A minibinder against an RHS repeat domain-containing protein from Vibrio parahaemolyticus

The starting design is an 88-residue minibinder that lays three helices against a target surface made largely of strands. Structures and binding outcomes throughout are computed predictions, not experimental results.

Target: GKVTQVLYKDTGDVYRVSDPRSRLTYYSYNGFGEVTQVRSPDTGTTDITYDEAGNVATRKTAKGQTTSYSYDALNRIIEASSGVAGESPILYGYDEATSPYGIGRLTSVDDGNGVRRFGYTP

Starting design: MSEELLREVAEVLRQMLEARGGEASVEVRKDSFEVSVDGGRVVIELEDYPDIVLILEVAKNPEEKEMLILHLARMMAKEINRELAARQ

Folding the sequences together gives this model.
């Protein structure tokens, strides 16, 4: 027989249903423990490269579209850019003086549609 | 972070640790991961990664989330390996 577990929001109540396909993401690794490929139901198959500091430098889709990532001297992500015409980069701001108690912290995310700003308490 | 995101970070982290050889497990807690690598145990607190956790929480698209999950898991794996090596 076929068995699938379906959970309700308030408990682990279970009903038997036909088993749907799993939506799993698979990762491939090199001999240094670094992910070199992601196979995802949401993003497809992508290849990953790394910079000298070991941070993710690029993602390249099967269609050849490449997203590049930049980092500051503290290895914090500051930009994600696809290079696709009409697509805005995502920009990550830190230490901005307009942010209450924001030194050493993430203070903005600009995704091209708007800017989210973050302030902190002491 | 949502439980789904926590479990995804935990699974990527487990795989990264095992890719270097040995056996690893990662138990998800509310604010931490309890990690075992070949019997060495490390607790990783989410509060030690406040910026990347916040970025991941506000990320809107799957590609951004995917990269941030990889980045966070890699930062955690480096810390775990450093801490376990220091116990030698």
């Amino acid at each position: 027989g076929k068995v699938t577990q379906v959970l309700y929001k308030d408990t682990g109540d279970v009903y038997r249903v036909s088993d749907p396909r799993s939506r799993l993401t698979y990762y491939s690794y090199n001999g240094f423990g670094e992910v070199t490929q992601v196979r995802s139901p949401d993003t497809g198959t992508t290849d990953i490269t790394y910079d000298e500091a070991g941070n993710v430098a690029t993602r390249k889709t099967a269609k050849g579209q490449t997203t590049s990532y930049s980092y500051d001297a503290l290895n914090r992500i500051i930009e994600a850019s696809s290079g696709v015409a009409g697509e805005s980069p995502i920009l990550y701001g830190y230490d901005e003086a307009t942010s209450p108690y924001g030194i050493g912290r993430l203070t903005s995310v600009d995704d091209g549609n708007g800017v989210r700003r973050f302030g902190y308490t002491p | 972070m949502s439980e789904e995101l926590l479990r995804e970070v935990a699974e990527v982290l487990r795989q990264m640790l095992e890719a270097r050889g040995g056996e690893a497990s990662v138990e998800v807690r509310k604010d931490s991961f309890e990690v075992s690598v070949d019997g060495g145990r490390v607790v990783i607190e989410l509060e030690d990664y406040p910026d990347i956790v916040l970025i991941l929480e506000v990320a809107k698209n799957p590609e951004e989330k995917e990269m941030l999950i990889l980045h966070l898991a890699r930062m955690m794996a480096k810390e775990i390996n450093r801490e376990l090596a220091a116990r030698q």

Helix 1 lies along target Tyr27 and Tyr29, and helix 2 covers target Leu106 and Phe118. Helix 3 meets hydrophobic target residues such as Val35, Val56 and Ile77, and forms salt bridges with target Arg59 and Glu34. Each trial alters the current lead, the best design so far, and is compared with it.

Trial 1. E64L replaces a helix 3 glutamate that rests against target Ile90 and hydrogen bonds to target Tyr92. The variant is predicted to bind far worse and is dropped. It has no reliable docked position, perhaps because leucine cannot accept a hydrogen bond from the tyrosine hydroxyl.

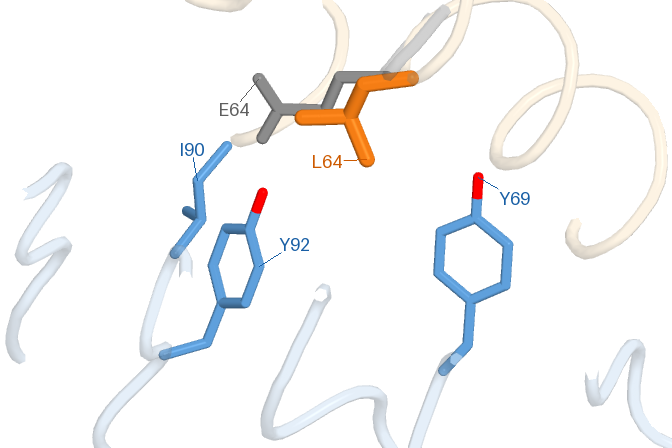
E64L near target Tyr69, Ile90 and Tyr92, with the old side chain gray, the new one orange and target residues blue. The close-ups each come from a single predicted structure, whose polar contacts are dashed; some don't hold up in repeat predictions, and the text doesn't count them.

Trial 2. P50Y/R74W changes Pro50, which grazes target Arg105, and Arg74, which pairs with target Glu34, lies against Tyr50 and hydrogen bonds to the Gly54 backbone. Predicted binding is far worse, and the starting design stays. The binder's placement becomes uncertain. Losing the salt bridge could be responsible, as could accommodating either large ring.

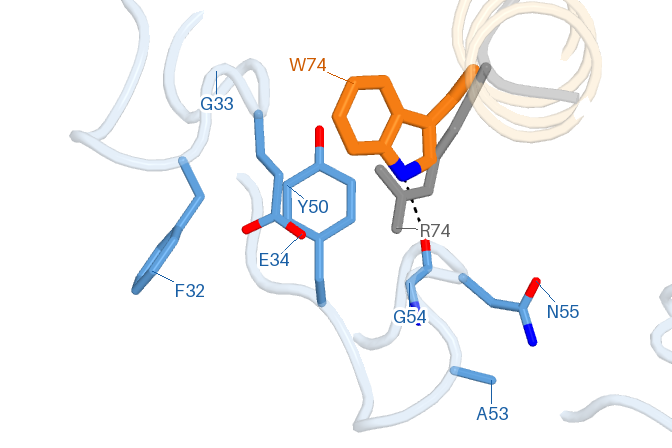
R74W near target Glu34, Tyr50 and Gly54.

Trial 3. L68F/H71Q alters two helix 3 residues: Leu68, without a steady contact, and His71, which leans on target Tyr71. This pair is predicted to bind better and becomes the current lead. Phe68 reaches target Ile77 and Tyr92, while Gln71 hydrogen bonds to target Asn55. Added hydrophobic burial and a new polar partner probably outweigh Glu64's lost contact with target Ile90, though their shares cannot be separated.

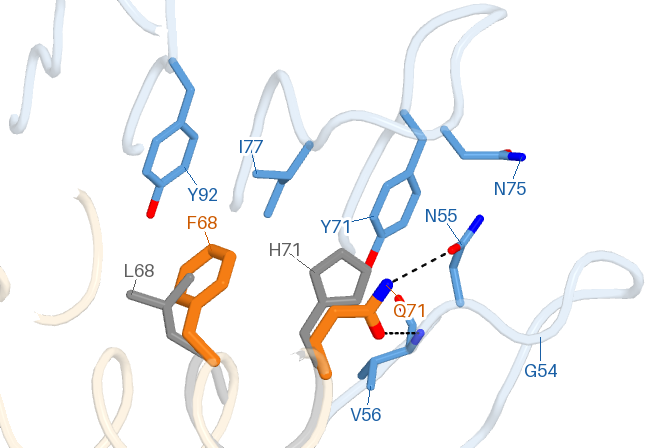
L68F/H71Q near target Asn55, Tyr71, Ile77 and Tyr92.

Trial 4. E64M replaces the glutamate still hydrogen bonded to target Tyr92. The variant is predicted to bind far worse, has no dependable pose and is discarded. Since flexible methionine fares like branched leucine, the missing carboxylate is a likelier cause than shape alone.

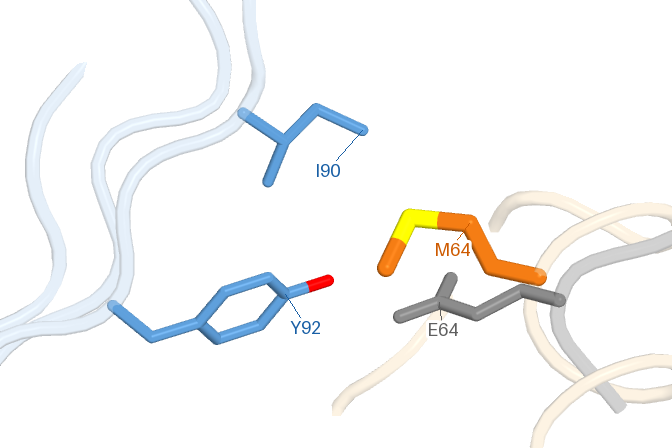
E64M near target Ile90 and Tyr92.

Trial 5. E11V/A77K changes Glu11, which touches target Arg16 from helix 1, and Ala77, which has no regular partner on helix 3. The combination is predicted to bind better and is carried forward. Val11 makes no steady contact here, but Lys77 hydrogen bonds to the backbone of target Phe32. Binder Glu63 also meets target Thr43, and Glu64 regains target Ile90. Lysine's reach to the loop may help, although neither replacement is tested alone.

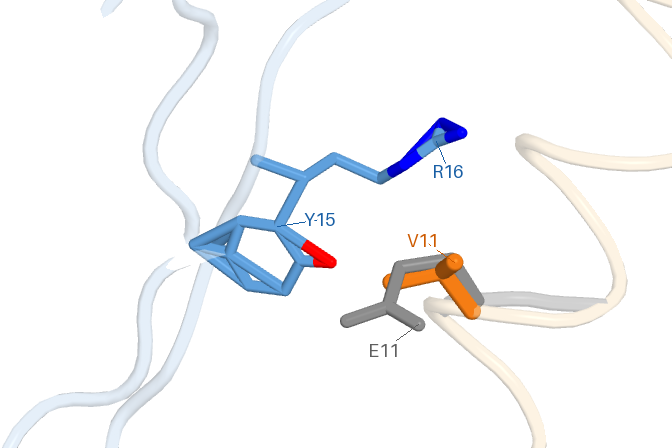
E11V near target Tyr15 and Arg16.

Trial 6. V11A/K60H/R74Y replaces the unengaged Val11, the loop residue Lys60, which pairs with target Asp111 but lies near positive Arg116, and Arg74, the partner of target Glu34. The variant is predicted to bind worse, so the current lead stands. Ala11 brushes target Thr4 and Val6, His60 hydrogen bonds to target Arg116, and Tyr74 to target Glu34. These contacts may not repay the lost salt bridges.

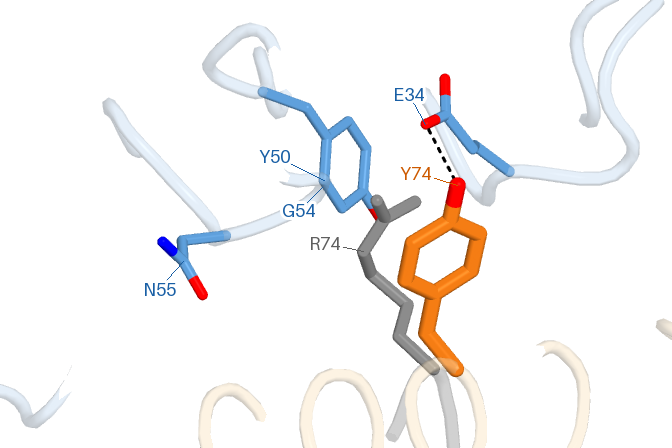
R74Y near target Glu34, Tyr50, Gly54 and Asn55.

Trial 7. E8R/L70A changes Glu8, hydrogen bonded to target Tyr27, and Leu70, nestled among target Tyr27, Val35 and Ile48. Far worse binding is predicted, and the pair is dropped. Arg8 keeps the hydrogen bond, but Ala70 reaches only target Val35, and other helix 3 contacts loosen. An underfilled hydrophobic patch is plausible, though the charge reversal may contribute.

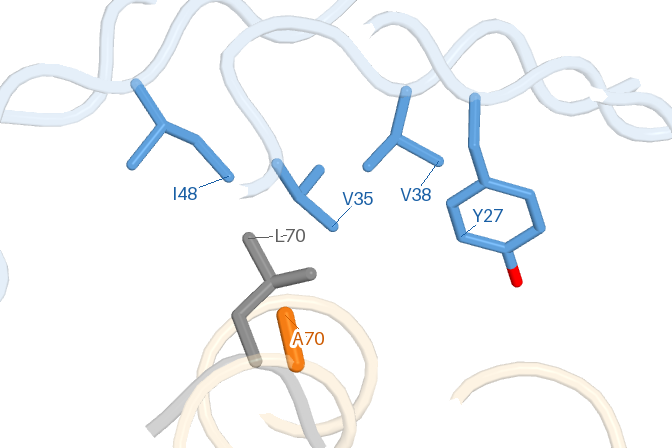
L70A near target Tyr27, Val35 and Ile48.

Trial 8. V11E/M67L/Q71R restores glutamate at the unengaged position 11 and replaces Met67, lying against target Val56, Arg59 and Tyr69, and Gln71, hydrogen bonded to target Asn55 and the Val56 backbone. The result is predicted to bind far worse and is not kept. No trustworthy pose emerges. Earlier leads carried Glu11, so suspicion falls more on the helix 3 replacements.

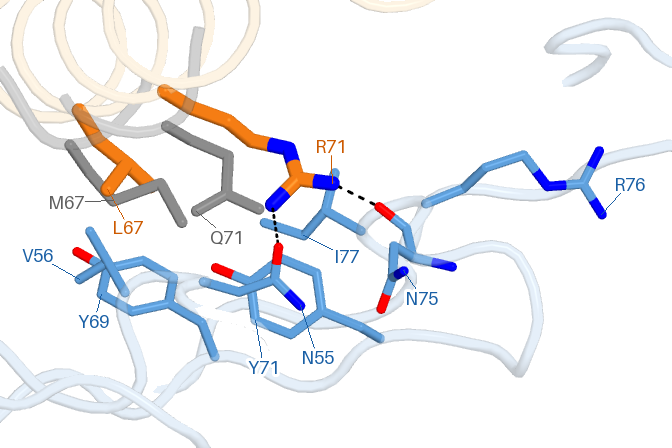
M67L/Q71R near target Asn55, Val56 and Tyr69.

Trial 9. E63R/E66L/L70N removes the glutamates that pair with target Arg59, along with the leucine over target Tyr27, Val35 and Ile48. This variant is predicted to bind far worse and is set aside. It cannot be placed reliably. Arginine facing arginine, lost salt bridges and an amide in a hydrophobic patch could each be costly.

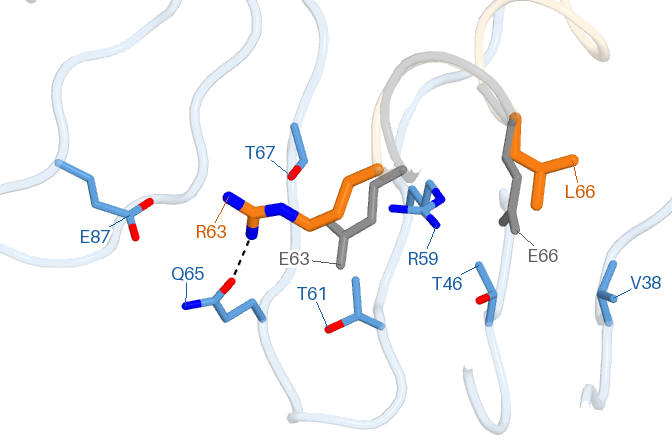
E63R/E66L near target Val38, Arg59 and Thr67.

Trial 10. E4P/L70N replaces Glu4, which has no lasting contact, and Leu70 in its hydrophobic patch. Again the design is predicted to bind far worse, leaving the current lead in place. Its pose is unresolved. Asparagine probably suits the patch poorly, but proline could also disturb the beginning of helix 1.

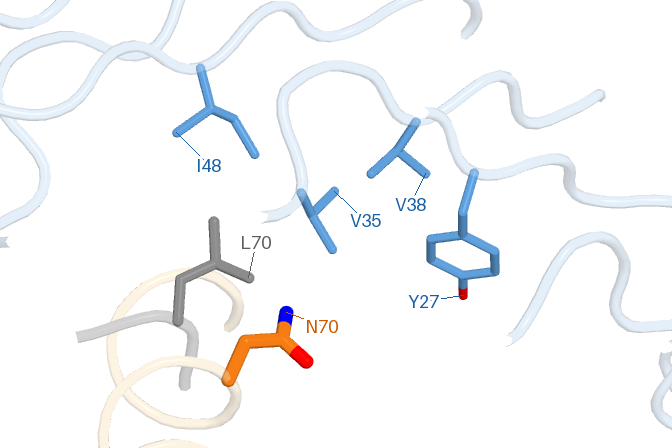
L70N near target Tyr27, Val35 and Ile48.

Trial 11. D51E/P62K lengthens Asp51, which touches target Tyr94, pairs with Arg105 and hydrogen bonds to the Leu106 backbone, and replaces Pro62, which rests on target Asp42. Predicted binding is far worse, and neither is retained. Lys62 gains a salt bridge to target Asp42, but Glu51 loses both polar interactions, and Leu70 leaves target Ile48. The extra methylene may push the carboxylate out of position despite preserving its charge.

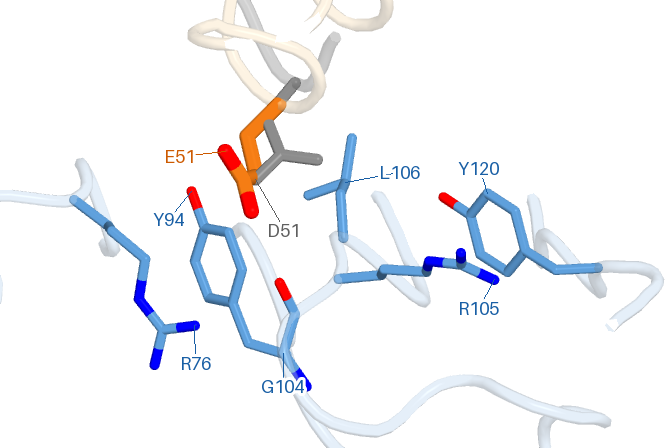
D51E near target Tyr94, Arg105 and Leu106.

Trial 12. D51S/M67S puts serine in place of the aspartate beside target Arg105 and the methionine against target Val56 and Tyr69. The pair is predicted to bind far worse and is discarded. With no credible pose to inspect, lost charge pairing and lost hydrophobic bulk both remain possible causes.

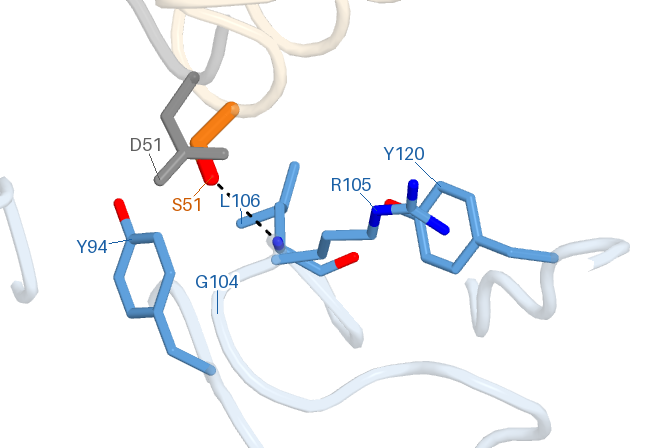
D51S near target Tyr94, Arg105 and Leu106.

Trial 13. E4D/D51R shortens the unengaged Glu4 and reverses the charge of Asp51, the partner of target Arg105. This design is predicted to bind far worse and is also dropped. Its docking is uncertain. Repulsion between the arginines seems likelier than harm from the conservative change at position 4.

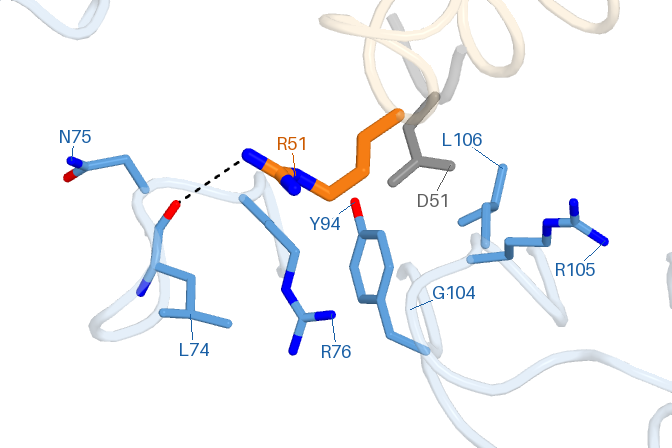
D51R near target Tyr94, Arg105 and Leu106.

Trial 14. R20Q replaces a helix 1 arginine that only skims target Gly31 and Phe32. The variant is predicted to bind better and becomes the current lead. Gln20 settles against target Phe32. The gain belongs to this single replacement, perhaps because a shorter, neutral side chain fits more easily beside the ring.

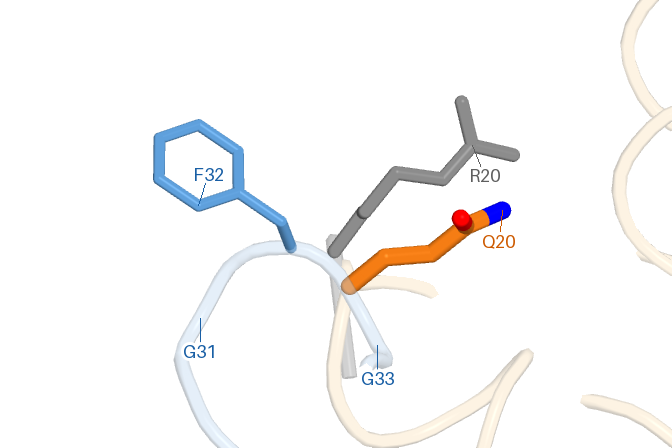
R20Q near target Gly31, Phe32 and Gly33.

Trial 15. E8R/R14K/K77Y changes Glu8, hydrogen bonded to target Tyr27, Arg14, paired with target Asp13, and Lys77, bonded to the target Phe32 backbone. Worse binding is predicted, so the current lead remains. None of the new residues holds a steady contact, and binder Met16 and Ala19 leave target Tyr29. The lost polar links may have helped seat helix 1.

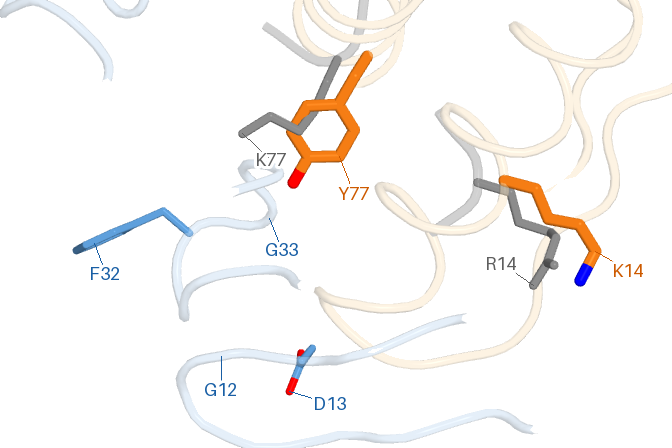
R14K/K77Y near target Asp13 and Phe32.

Trial 16. Q15N/M16A/L70I shortens Gln15, hydrogen bonded to target Tyr29, and Met16, lying against target Tyr29 and Gly33, and swaps Leu70 in its hydrophobic patch for an isomer. The combination is predicted to bind better and is adopted. Asn15 loses the hydrogen bond but touches target Gly12 and Tyr29, while Ala16 and Ile70 keep their predecessors' partners. Smaller side chains might let helix 1 sit closer, but the contacts do not clearly explain the gain.

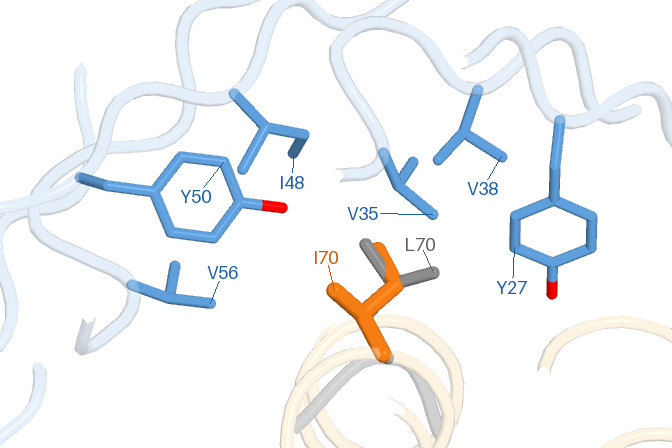
L70I near target Tyr27, Val35 and Ile48.

Trial 17. A19F/L54E/Q71P replaces Ala19 against target Tyr29, Leu54 against target Leu106 and Phe118, and Gln71, bonded to target Asn55 and Val56. The variant is predicted to bind far worse and is not kept. No convincing pose is found. Crowding, a buried charge and a proline within helix 3 are all plausible causes.

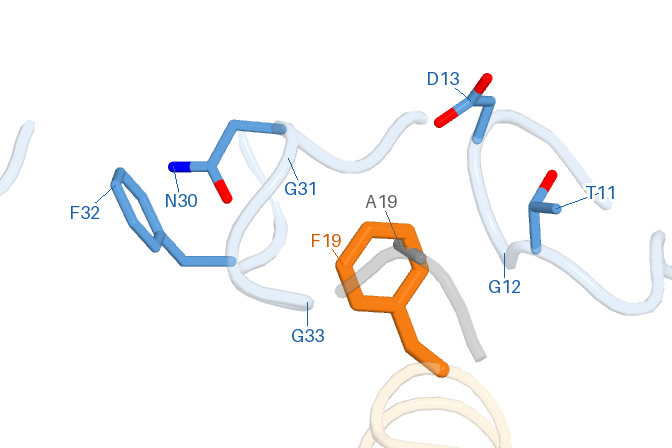
A19F near target Gly12, Asn30 and Phe32.

Trial 18. E8D/A59K shortens Glu8, now paired with target Arg16 and hydrogen bonded to Tyr27, and enlarges the unengaged loop residue Ala59. Predicted binding is far worse, and the pair is dropped. The binder has no well-defined placement. Aspartate may fall short of its partners, or lysine may add unwelcome positive charge near target arginines.

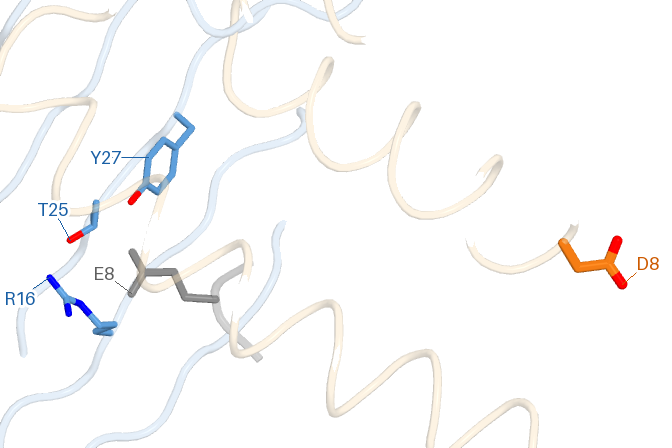
E8D near target Arg16, Thr25 and Tyr27, with the variant laid onto the earlier design's pose.

Trial 19. I55A/M67F shrinks Ile55, which contacts target Tyr92 and Leu106, and replaces Met67 against target Val56 and Tyr69. The variant is predicted to bind about equally well, and the current lead stays. Ala55 only grazes target Leu106, Phe67 extends to target Ile77, and Gln71 loses its bond to target Asn55. Gains and losses may cancel.

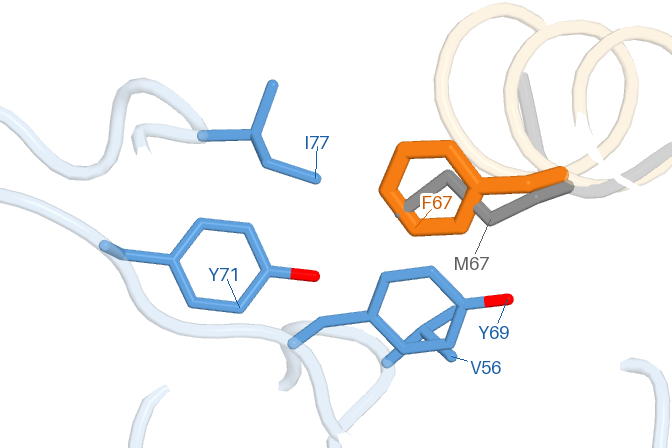
M67F near target Val56, Tyr69 and Ile77.

The best design is that of trial 16, carrying E11V/Q15N/M16A/R20Q/L68F/L70I/H71Q/A77K. It is predicted to bind far better than the start, with a confidently modelled interface.

Final design: MSEELLREVAVVLRNALEAQGGEASVEVRKDSFEVSVDGGRVVIELEDYPDIVLILEVAKNPEEKEMFIIQLARMMKKEINRELAARQ

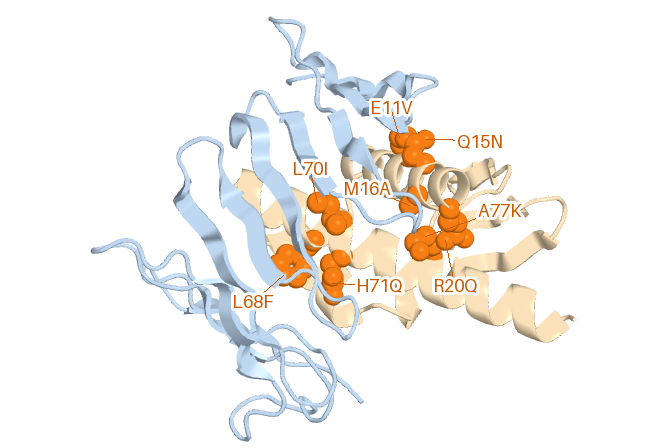
The final complex, with the target pale blue, the binder pale orange and side chains that differ from the start as orange spheres.

Against this target, the predictions favor hydrophobic contacts flanked by well-placed polar groups. Single replacements support glutamate at binder position 64, facing target Tyr92, and glutamine over arginine at 20, beside target Phe32. The remaining preferences rest on combined replacements and are less certain.

On helix 3, the favored side chains are isoleucine or leucine at 70 over target Tyr27, Val35 and Ile48, methionine or phenylalanine at 67 over target Val56 and Tyr69, and phenylalanine at 68 against target Ile77 and Tyr92. Around them, Glu63 and Glu66 face target Arg59, while Gln71, Arg74 and Lys77 hydrogen bond to target loops. Helix 2 does best with the short, acidic Asp51 beside target Arg105 and hydrophobic Leu54 over target Leu106 and Phe118. Helix 1 suits Glu8 near target Arg16 and Tyr27, with compact residues at 15, 16 and 19 along target Tyr29.

The predictions discourage nonpolar residues at binder position 64, small or polar ones at 67 and 70, aromatic rings at 74, prolines introduced into helices, and any change of length or charge in the acids at 8 and 51.